The target is a GCN5 family acetyltransferase from Streptomyces.

Target sequence: MALRDETLTRTRQASPDDLWPVNELHERCSARSRLLRYQRAKDRLTEREWRLLSDPARGWTFLTHPKDASDHIIGITHLMRLPDEPGAVELAMLVEDAWQSKGLGTALTLRAVALAQATGQHTLMASVLAVNHRALALVRRVCPSCTVAEGGERTFRMRL

Starting minibinder sequence: MNEEYIVILKDEDGEAEFILLASYDEDGNLVATLPYAAKDVTEEEREELKEEAIQIVEDFESQ

Predicted structure:
Amino acid sequence: MALRDETLTRTRQASPDDLWPVNELHERCSARSRLLRYQRAKDRLTEREWRLLSDPARGWTFLTHPKDASDHIIGITHLMRLPDEPGAVELAMLVEDAWQSKGLGTALTLRAVALAQATGQHTLMASVLAVNHRALALVRRVCPSCTVAEGGERTFRMRL
Amino acid sequence: MNEEYIVILKDEDGEAEFILLASYDEDGNLVATLPYAAKDVTEEEREELKEEAIQIVEDFESQ
């Protein structure tokens, strides 16, 4: 019978030069995964969009890949500053469908919390569609005390 | 610049049991933290899990 398995990935800071592997990830994602991430249809990112998302002044963007395939991006994590709320950052993630349900989403969320704390942020937020049951379960696992607003989109706030 | 290994240790059912983060400190030493455990762990067990994660990364890097 199988014993405990391990998964090893690496996460690195994104740069403007990463647009191509980032869009390869989008192409491999299902339309549903992209819809749940962007809350609208979105096939790929433009160069302008990626430059804004990878701008260190706007926050942090990290790319995750399997341990031995650095150009095979399987996850993107954004911690973006909220322009109207200094000291608050918003978490957004996209994980390739084949890599979902392996604990990676939980790991990336916990890493994002640690980074937000280490950089002095007081609030971490996430907005999740109500039909995104996996993301809702992840939020409950990471922050059991987080309040859930009613509606089609749920906003979670974690005091750090 | 914030490069980091993520080590997910799964239980017998395939669920994430422990999640460890490992990265190099200023002196070049590989260090780990244990931000998630599905069950309570003693301080001794916590340190053992960190060492296990470090060994997994070191074994990979030595290939």
């Amino acid at each position: 019978m199988a014993l405990r398995d391990e998964t090893l990935t690496r996460t690195r800071q994104a740069s403007p030069d990463d647009l191509w592997p980032v869009n390869e990830l989008h192409e491999r994602c299902s339309a549903r995964s992209r819809l749940l991430r962007y809350q609208r249809a979105k096939d790929r990112l433009t160069e302008r969009e990626w430059r804004l998302l990878s701008d260190p002044a706007r926050g942090w963007t990290f790319l995750t890949h399997p341990k031995d395939a650095s150009d095979h991006i399987i996850g993107i994590t954004h911690l973006m500053r909220l322009p109207d709320e200094p000291g608050a950052v918003e978490l957004a993630m996209l994980v390739e469908d084949a890599w979902q349900s392996k604990g990676l989403g939980t790991a990336l969320t916990l890493r994002a919390v640690a980074l937000a704390q280490a950089t002095g942020q007081h609030t971490l937020m996430a907005s999740v569609l109500a039909v995104n049951h996996r993301a809702l379960a992840l939020v409950r696992r990471v922050c059991p005390s987080c309040t859930v607003a009613e509606g089609g989109e749920r906003t979670f706030r974690m005091r750090l | 610049m914030n490069e980091e290994y993520i080590v997910i240790l799964k239980d017998e059912d395939g669920e994430a049991e422990f999640i460890l983060l490992a990265s190099y400190d200023e002196d070049g030493n590989l260090v780990a933290t244990l931000p998630y455990a599905a069950k309570d762990v003693t301080e001794e067990e916590r340190e053992e899990l960190k060492e296990e994660a470090i060994q997994i990364v070191e074994d990979f890097e030595s290939q």

All structures and binding effects described here are computed predictions, not laboratory measurements.

The binder's Glu3, in a loop, forms a salt bridge with target Arg10. What does Glu3Leu do?

Result: Computed binding goes down sharply, and the mutant cannot be placed reliably on the target. Leucine cannot pair with arginine's positive charge, which probably explains the drop. The starting design remains the baseline.

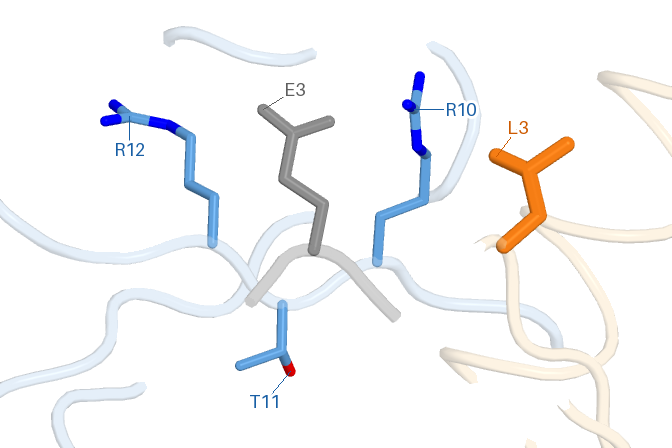
Glu3Leu is shown near target Arg10, Thr11 and Arg12, with the old side chain gray, the new one orange and target residues blue. Throughout, dashed lines are the polar contacts of just the one model drawn; the discussion ignores those that don't recur across predictions.

In the binder's second strand, Ile19 rests against target Thr106 and Ala107. How does Ile19Thr fare?

Result: The calculation strongly favors it, and it becomes the baseline. Threonine hydrogen-bonds to the backbone of target Lys102 and touches target Gly103, while binder Glu4 and Ile6 gain contacts. A smaller side chain with a hydroxyl seems to suit this accessible stretch of backbone.

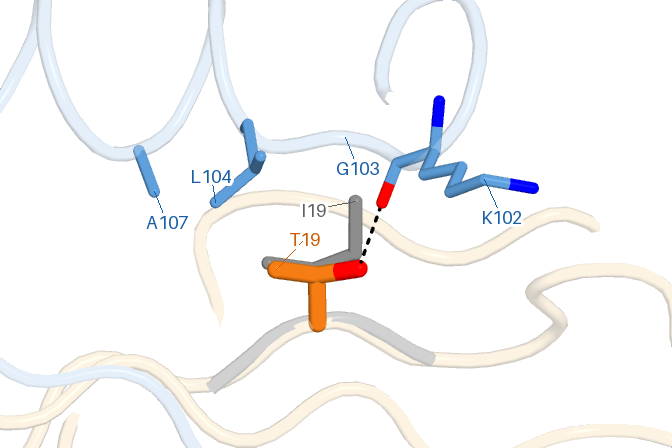
Ile19Thr is shown with target Lys102, Gly103, Leu104 and Ala107.

Val57, in the binder's helix, only grazes target Leu8. What follows from Val57Phe?

Result: This mutant is a far poorer predicted binder, with no dependable docking arrangement. So faint a contact explains little, though the ring may crowd the binder's own fold.

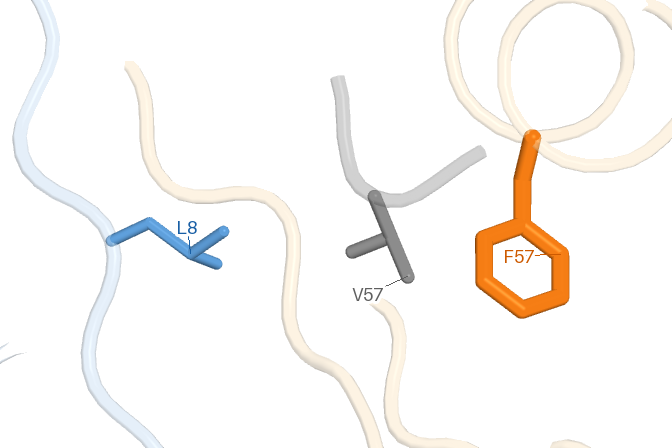
Val57Phe appears beside target Leu8.

Leu21, in the binder's second strand, lies against target Arg111. What happens with Leu21Arg?

Result: It scores below the baseline. The new arginine still touches target Arg111, but binder Pro35 loses contact with target Thr106. Bringing two positive charges together is the likely cost.

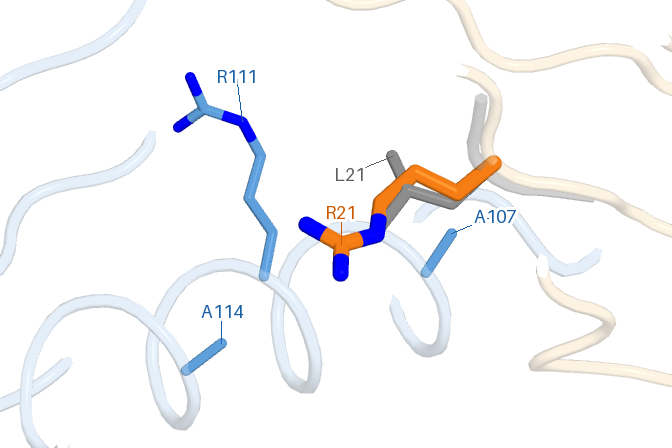
Leu21Arg is drawn with target Ala107, Arg111 and Ala114.

On the same binder strand, Phe18 makes only glancing contact with target Arg4. How does Phe18Ile compare?

Result: It is heavily disfavored by the calculation, which settles on no clear complex. The old contact does not account for this; perhaps the aromatic ring supports the binder's structure.

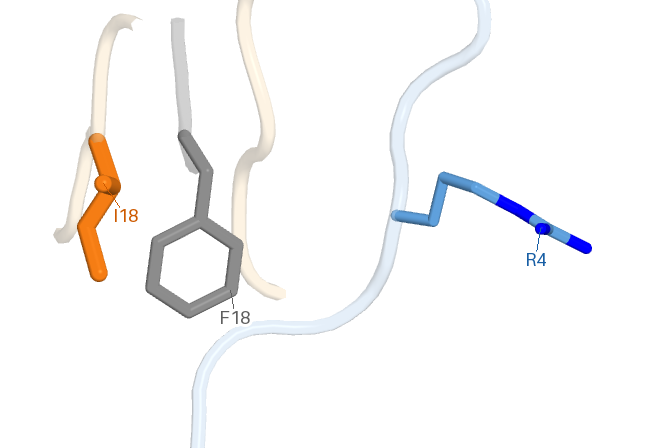
Phe18Ile is shown next to target Arg4.

The binder's first-strand Leu9 leans on target Arg4, and its Leu21 on target Arg111. What does Leu9Phe + Leu21Lys bring?

Result: Computed binding falls steeply, and the binder's placement becomes uncertain. Extra bulk at position 9 or charge repulsion at 21 could be responsible, but this pair cannot separate them.

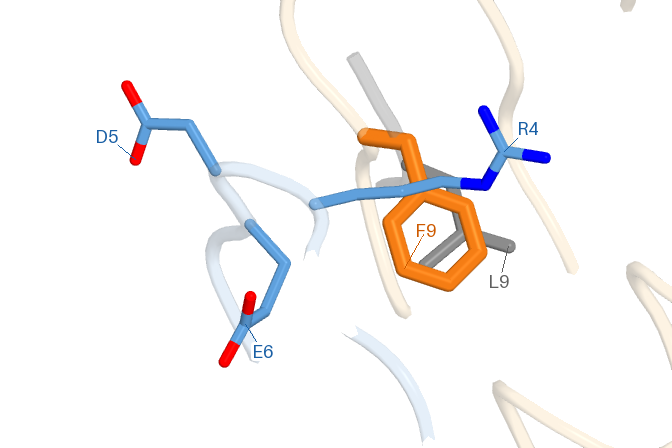
Leu9Phe appears with target Arg4, Asp5 and Glu6.

What if binder Leu9, with its contact to target Arg4, is changed alone, as Leu9Gln?

Result: The mutant scores far below the baseline. Glutamine merely brushes target Asp5 and Glu6, and binder Pro35 parts from target Thr106. A polar amide probably substitutes poorly for leucine's compact hydrophobic surface.

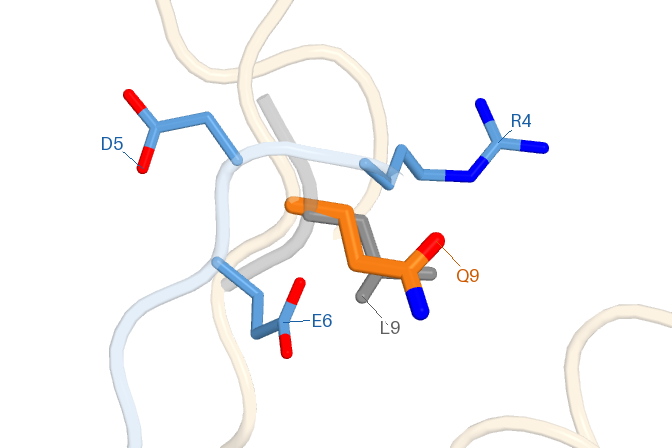
Leu9Gln is shown alongside target Arg4, Asp5 and Glu6.

In the binder's first strand, Glu4 pairs its backbone with target Thr11 and forms a salt bridge with target Arg111, while Val7 skims target Thr7 and Leu8. What is the effect of Glu4Gln + Val7Pro?

Result: The calculation strongly disfavors the pair and finds no convincing bound position. Glutamine removes a charge, and proline lacks the backbone NH used in strand pairing. Either could undermine the interface.

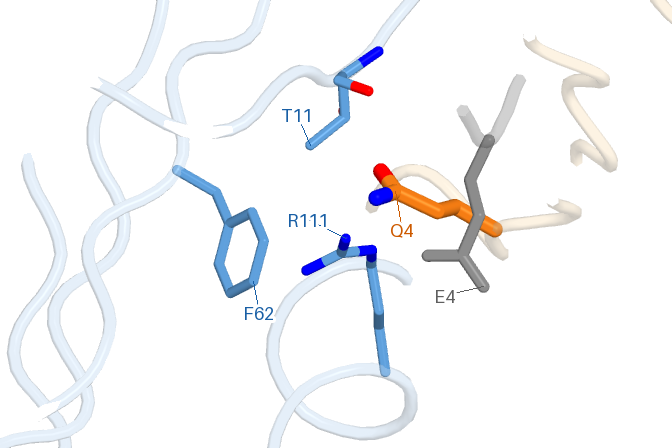
Glu4Gln is drawn near target Thr11, Phe62 and Arg111.

Returning to binder Leu21 and its contact with target Arg111, what does Leu21Lys do by itself?

Result: It gives a much poorer predicted binder that cannot be docked with confidence. This replacement is thus damaging even without Leu9Phe. Lysine and arginine both lose here, suggesting that positive charge is unwelcome beside target Arg111.

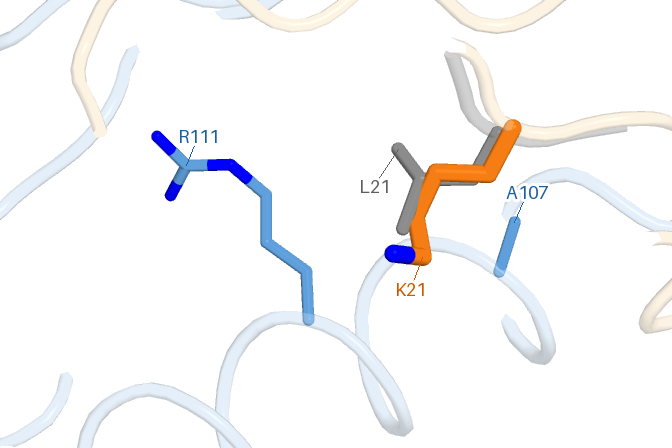
Leu21Lys appears with target Ala107 and Arg111.

From the binder's helix, Glu52 makes a salt bridge to target Arg4. How does Glu52Trp turn out?

Result: Computed binding goes down by a wide margin. Tryptophan touches target Leu3 and hydrogen-bonds to target Glu6, but the salt bridge disappears, as does the hydrogen bond from binder Lys10 to target Thr7. The bulky ring may disturb its neighbors, so the lost charge need not be the cause.

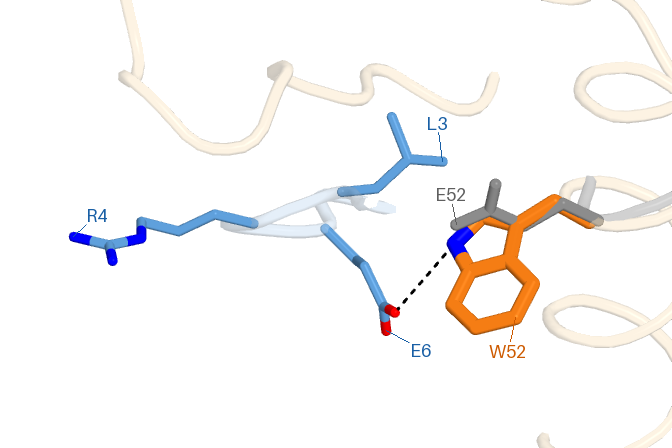
Glu52Trp is shown among target Leu3, Arg4 and Glu6.

Lys10, in the binder's first strand, lies against target Asp5, pairs with its backbone and hydrogen-bonds to target Thr7. What comes of Lys10Tyr?

Result: This mutant is a better predicted binder, so Lys10Tyr joins Ile19Thr in the baseline. Tyrosine keeps those hydrogen bonds and spreads across target Asp5, Glu6 and Thr7. Its ring probably adds packing surface while preserving the polar interactions.

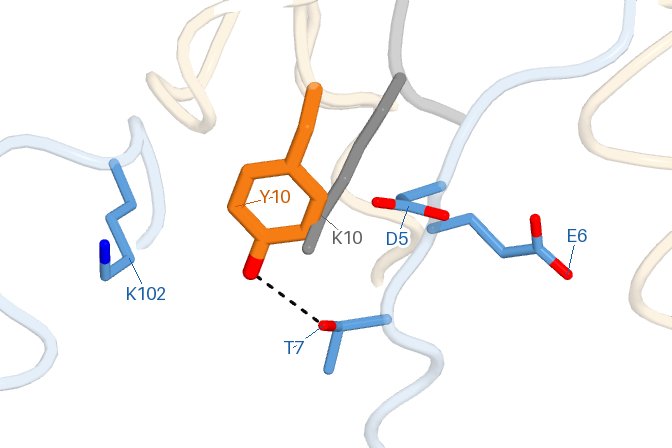
Lys10Tyr is drawn with target Asp5, Glu6, Thr7 and Lys102.

The binder's first-strand Ile6 pairs with the backbone of target Thr9 and nestles among target Leu104, Ala107 and Leu108. What does Ile6Phe change?

Result: It scores far below the baseline. Phenylalanine keeps those neighbors and reaches target Arg111, while binder Tyr36 shifts from target Arg134 to target Thr106. The contacts offer no clear cause, but the ring may fit this hydrophobic patch less well than a branched chain.

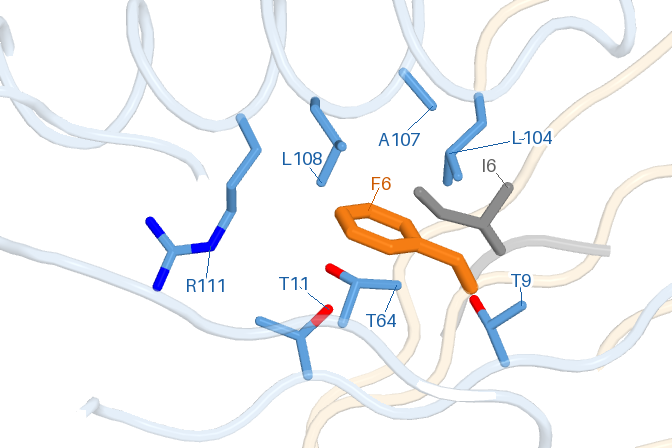
Ile6Phe appears among target Thr9, Leu104, Ala107, Leu108 and Arg111.

The binder's terminal Met1 hardly reaches target Arg111 and Leu115, whereas its helical Phe60 sits against target Leu8, Arg10 and Lys67. How does Met1Tyr + Phe60Leu perform?

Result: The pair is strongly disfavored by the calculation. Tyrosine finds no lasting partner, and leucine keeps target Leu8 and Lys67 but loses Arg10. Reduced coverage at position 60 is a plausible cause, though neither replacement is tested alone.

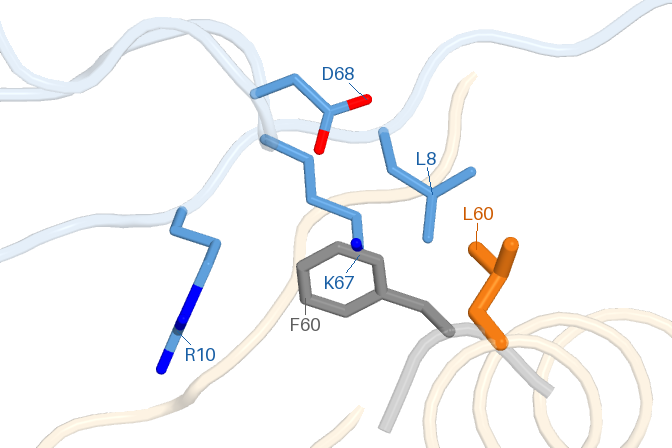
Phe60Leu is shown with target Leu8, Arg10, Lys67 and Asp68.

In the binder's first strand, Ile8 pairs with the backbone of target Thr7 and contacts target Trp99, Lys102 and Leu104. With binder Phe60 still against target Leu8, Arg10 and Lys67, what does Ile8Leu + Phe60Met do?

Result: Computed binding drops greatly. Leucine keeps the backbone pairing but now touches target Thr7, Gly103 and Leu104, and methionine misses target Arg10. Binder Thr19 also loses its hydrogen bond to target Lys102. Side-chain shape appears to matter, although the loss cannot be assigned to one position.

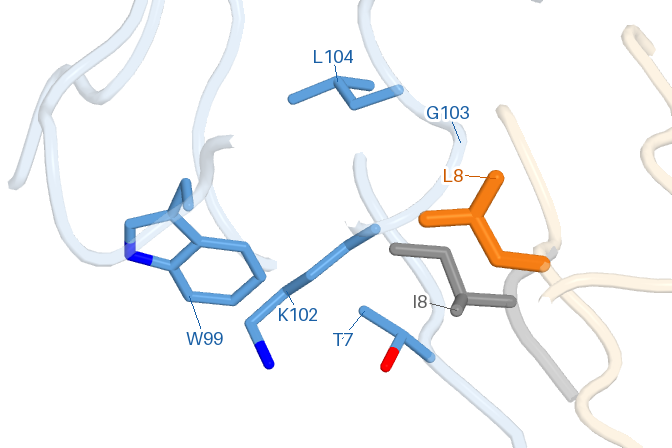
Ile8Leu is drawn beside target Thr7, Trp99, Lys102, Gly103 and Leu104.

Binder Ile6 contacts target Leu104, Ala107 and Leu108, and Ile56 in the binder's helix meets target Glu6. Where does Ile6Phe + Ile56Asn land?

Result: It is a poorer predicted binder than the baseline. The ring again reaches target Arg111, asparagine stays against target Glu6, and binder Glu52 comes close to that same negative residue. The loss is milder than with Ile6Phe alone, so asparagine may partly compensate.

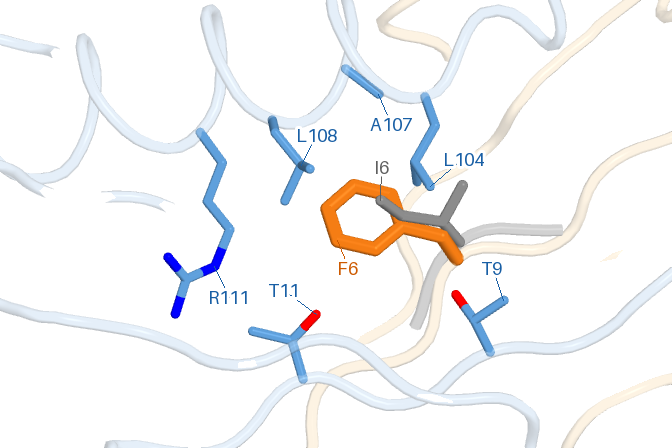
Ile6Phe is shown near target Thr9, Thr11, Leu104, Ala107, Leu108 and Arg111.

Pro35, in a binder loop, presses against target Thr106, Ala107 and Leu110. What about Pro35Thr?

Result: The calculation disfavors it. Threonine retains target Ala107 and Leu110 but loses Thr106. Proline's rigid ring may help shape the loop against this target helix.

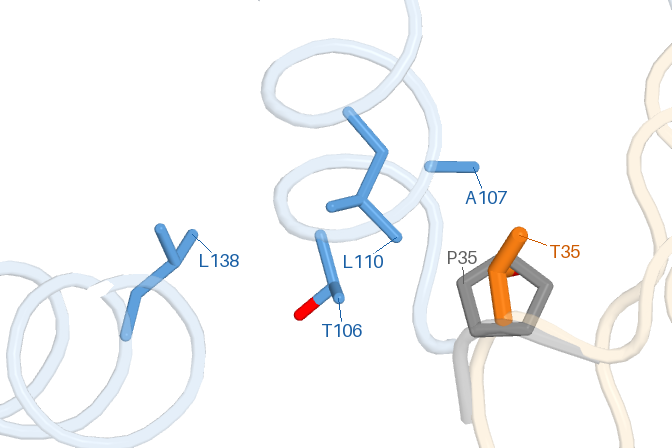
Pro35Thr appears with target Thr106, Ala107, Leu110 and Leu138.

The binder's loop residue Tyr36 touches target Gly103 and Arg134, and its helical Glu52 forms the salt bridge with target Arg4. What happens with Tyr36Phe + Glu52Arg?

Result: Computed binding goes up, and both replacements are kept. Phenylalanine settles on target Thr106 and Leu110, and arginine lies against target Leu3, with the salt bridge gone. Binder Tyr10 gains backbone pairing with target Arg4, though binder Glu4 and Ile6 lose some contacts. A more hydrophobic ring and longer strand pairing may both help, but neither replacement can be credited alone.

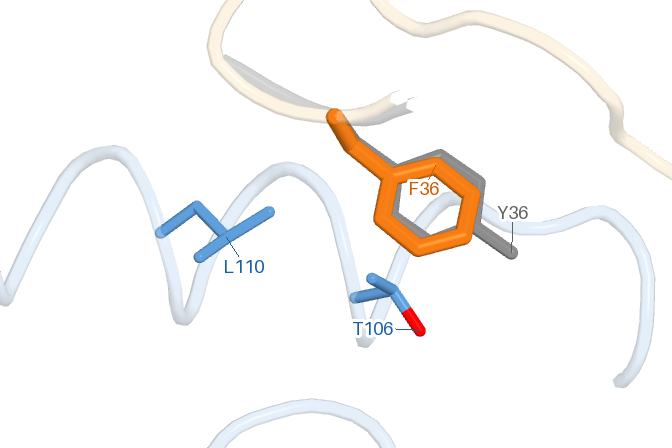
Tyr36Phe is shown beside target Thr106 and Leu110.

The best design overall carries Lys10Tyr + Ile19Thr + Tyr36Phe + Glu52Arg. It is a far better predicted binder than the start, and its interface is modelled with confidence.

Final sequence: MNEEYIVILYDEDGEAEFTLLASYDEDGNLVATLPFAAKDVTEEEREELKERAIQIVEDFESQ

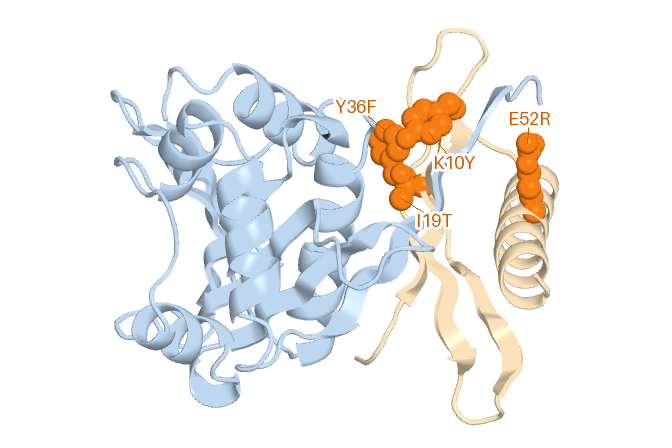
The whole final complex shows the target in pale blue and the binder in pale orange, with side chains that differ from the start as orange spheres.

For this target, the predictions favor a binder strand whose positions 4, 6, 8 and 10 pair backbone to backbone with the target strand running from Arg4 to Thr11. They favor glutamates at binder positions 3 and 4, facing target Arg10 and Arg111, branched hydrophobic side chains at 6, 8 and 9, and tyrosine at 10 for both packing and hydrogen bonding. Toward the target helix bearing Ala107 and Leu110, the preferred binder residues are a small, polar threonine at 19, leucine at 21 and proline at 35. Phenylalanines at 36 and 60 and arginine at 52 extend the interface, although the evidence for these, as for positions 4 and 8, comes from paired replacements.

The predictions argue against positive charge at binder position 21, leucine in place of the acid at 3, glutamine at 9, and bulky rings at 6, 52 or 57. They also favor keeping binder Phe18, which ends up against target Met1 and Leu3: a residue with little initial contact can still matter.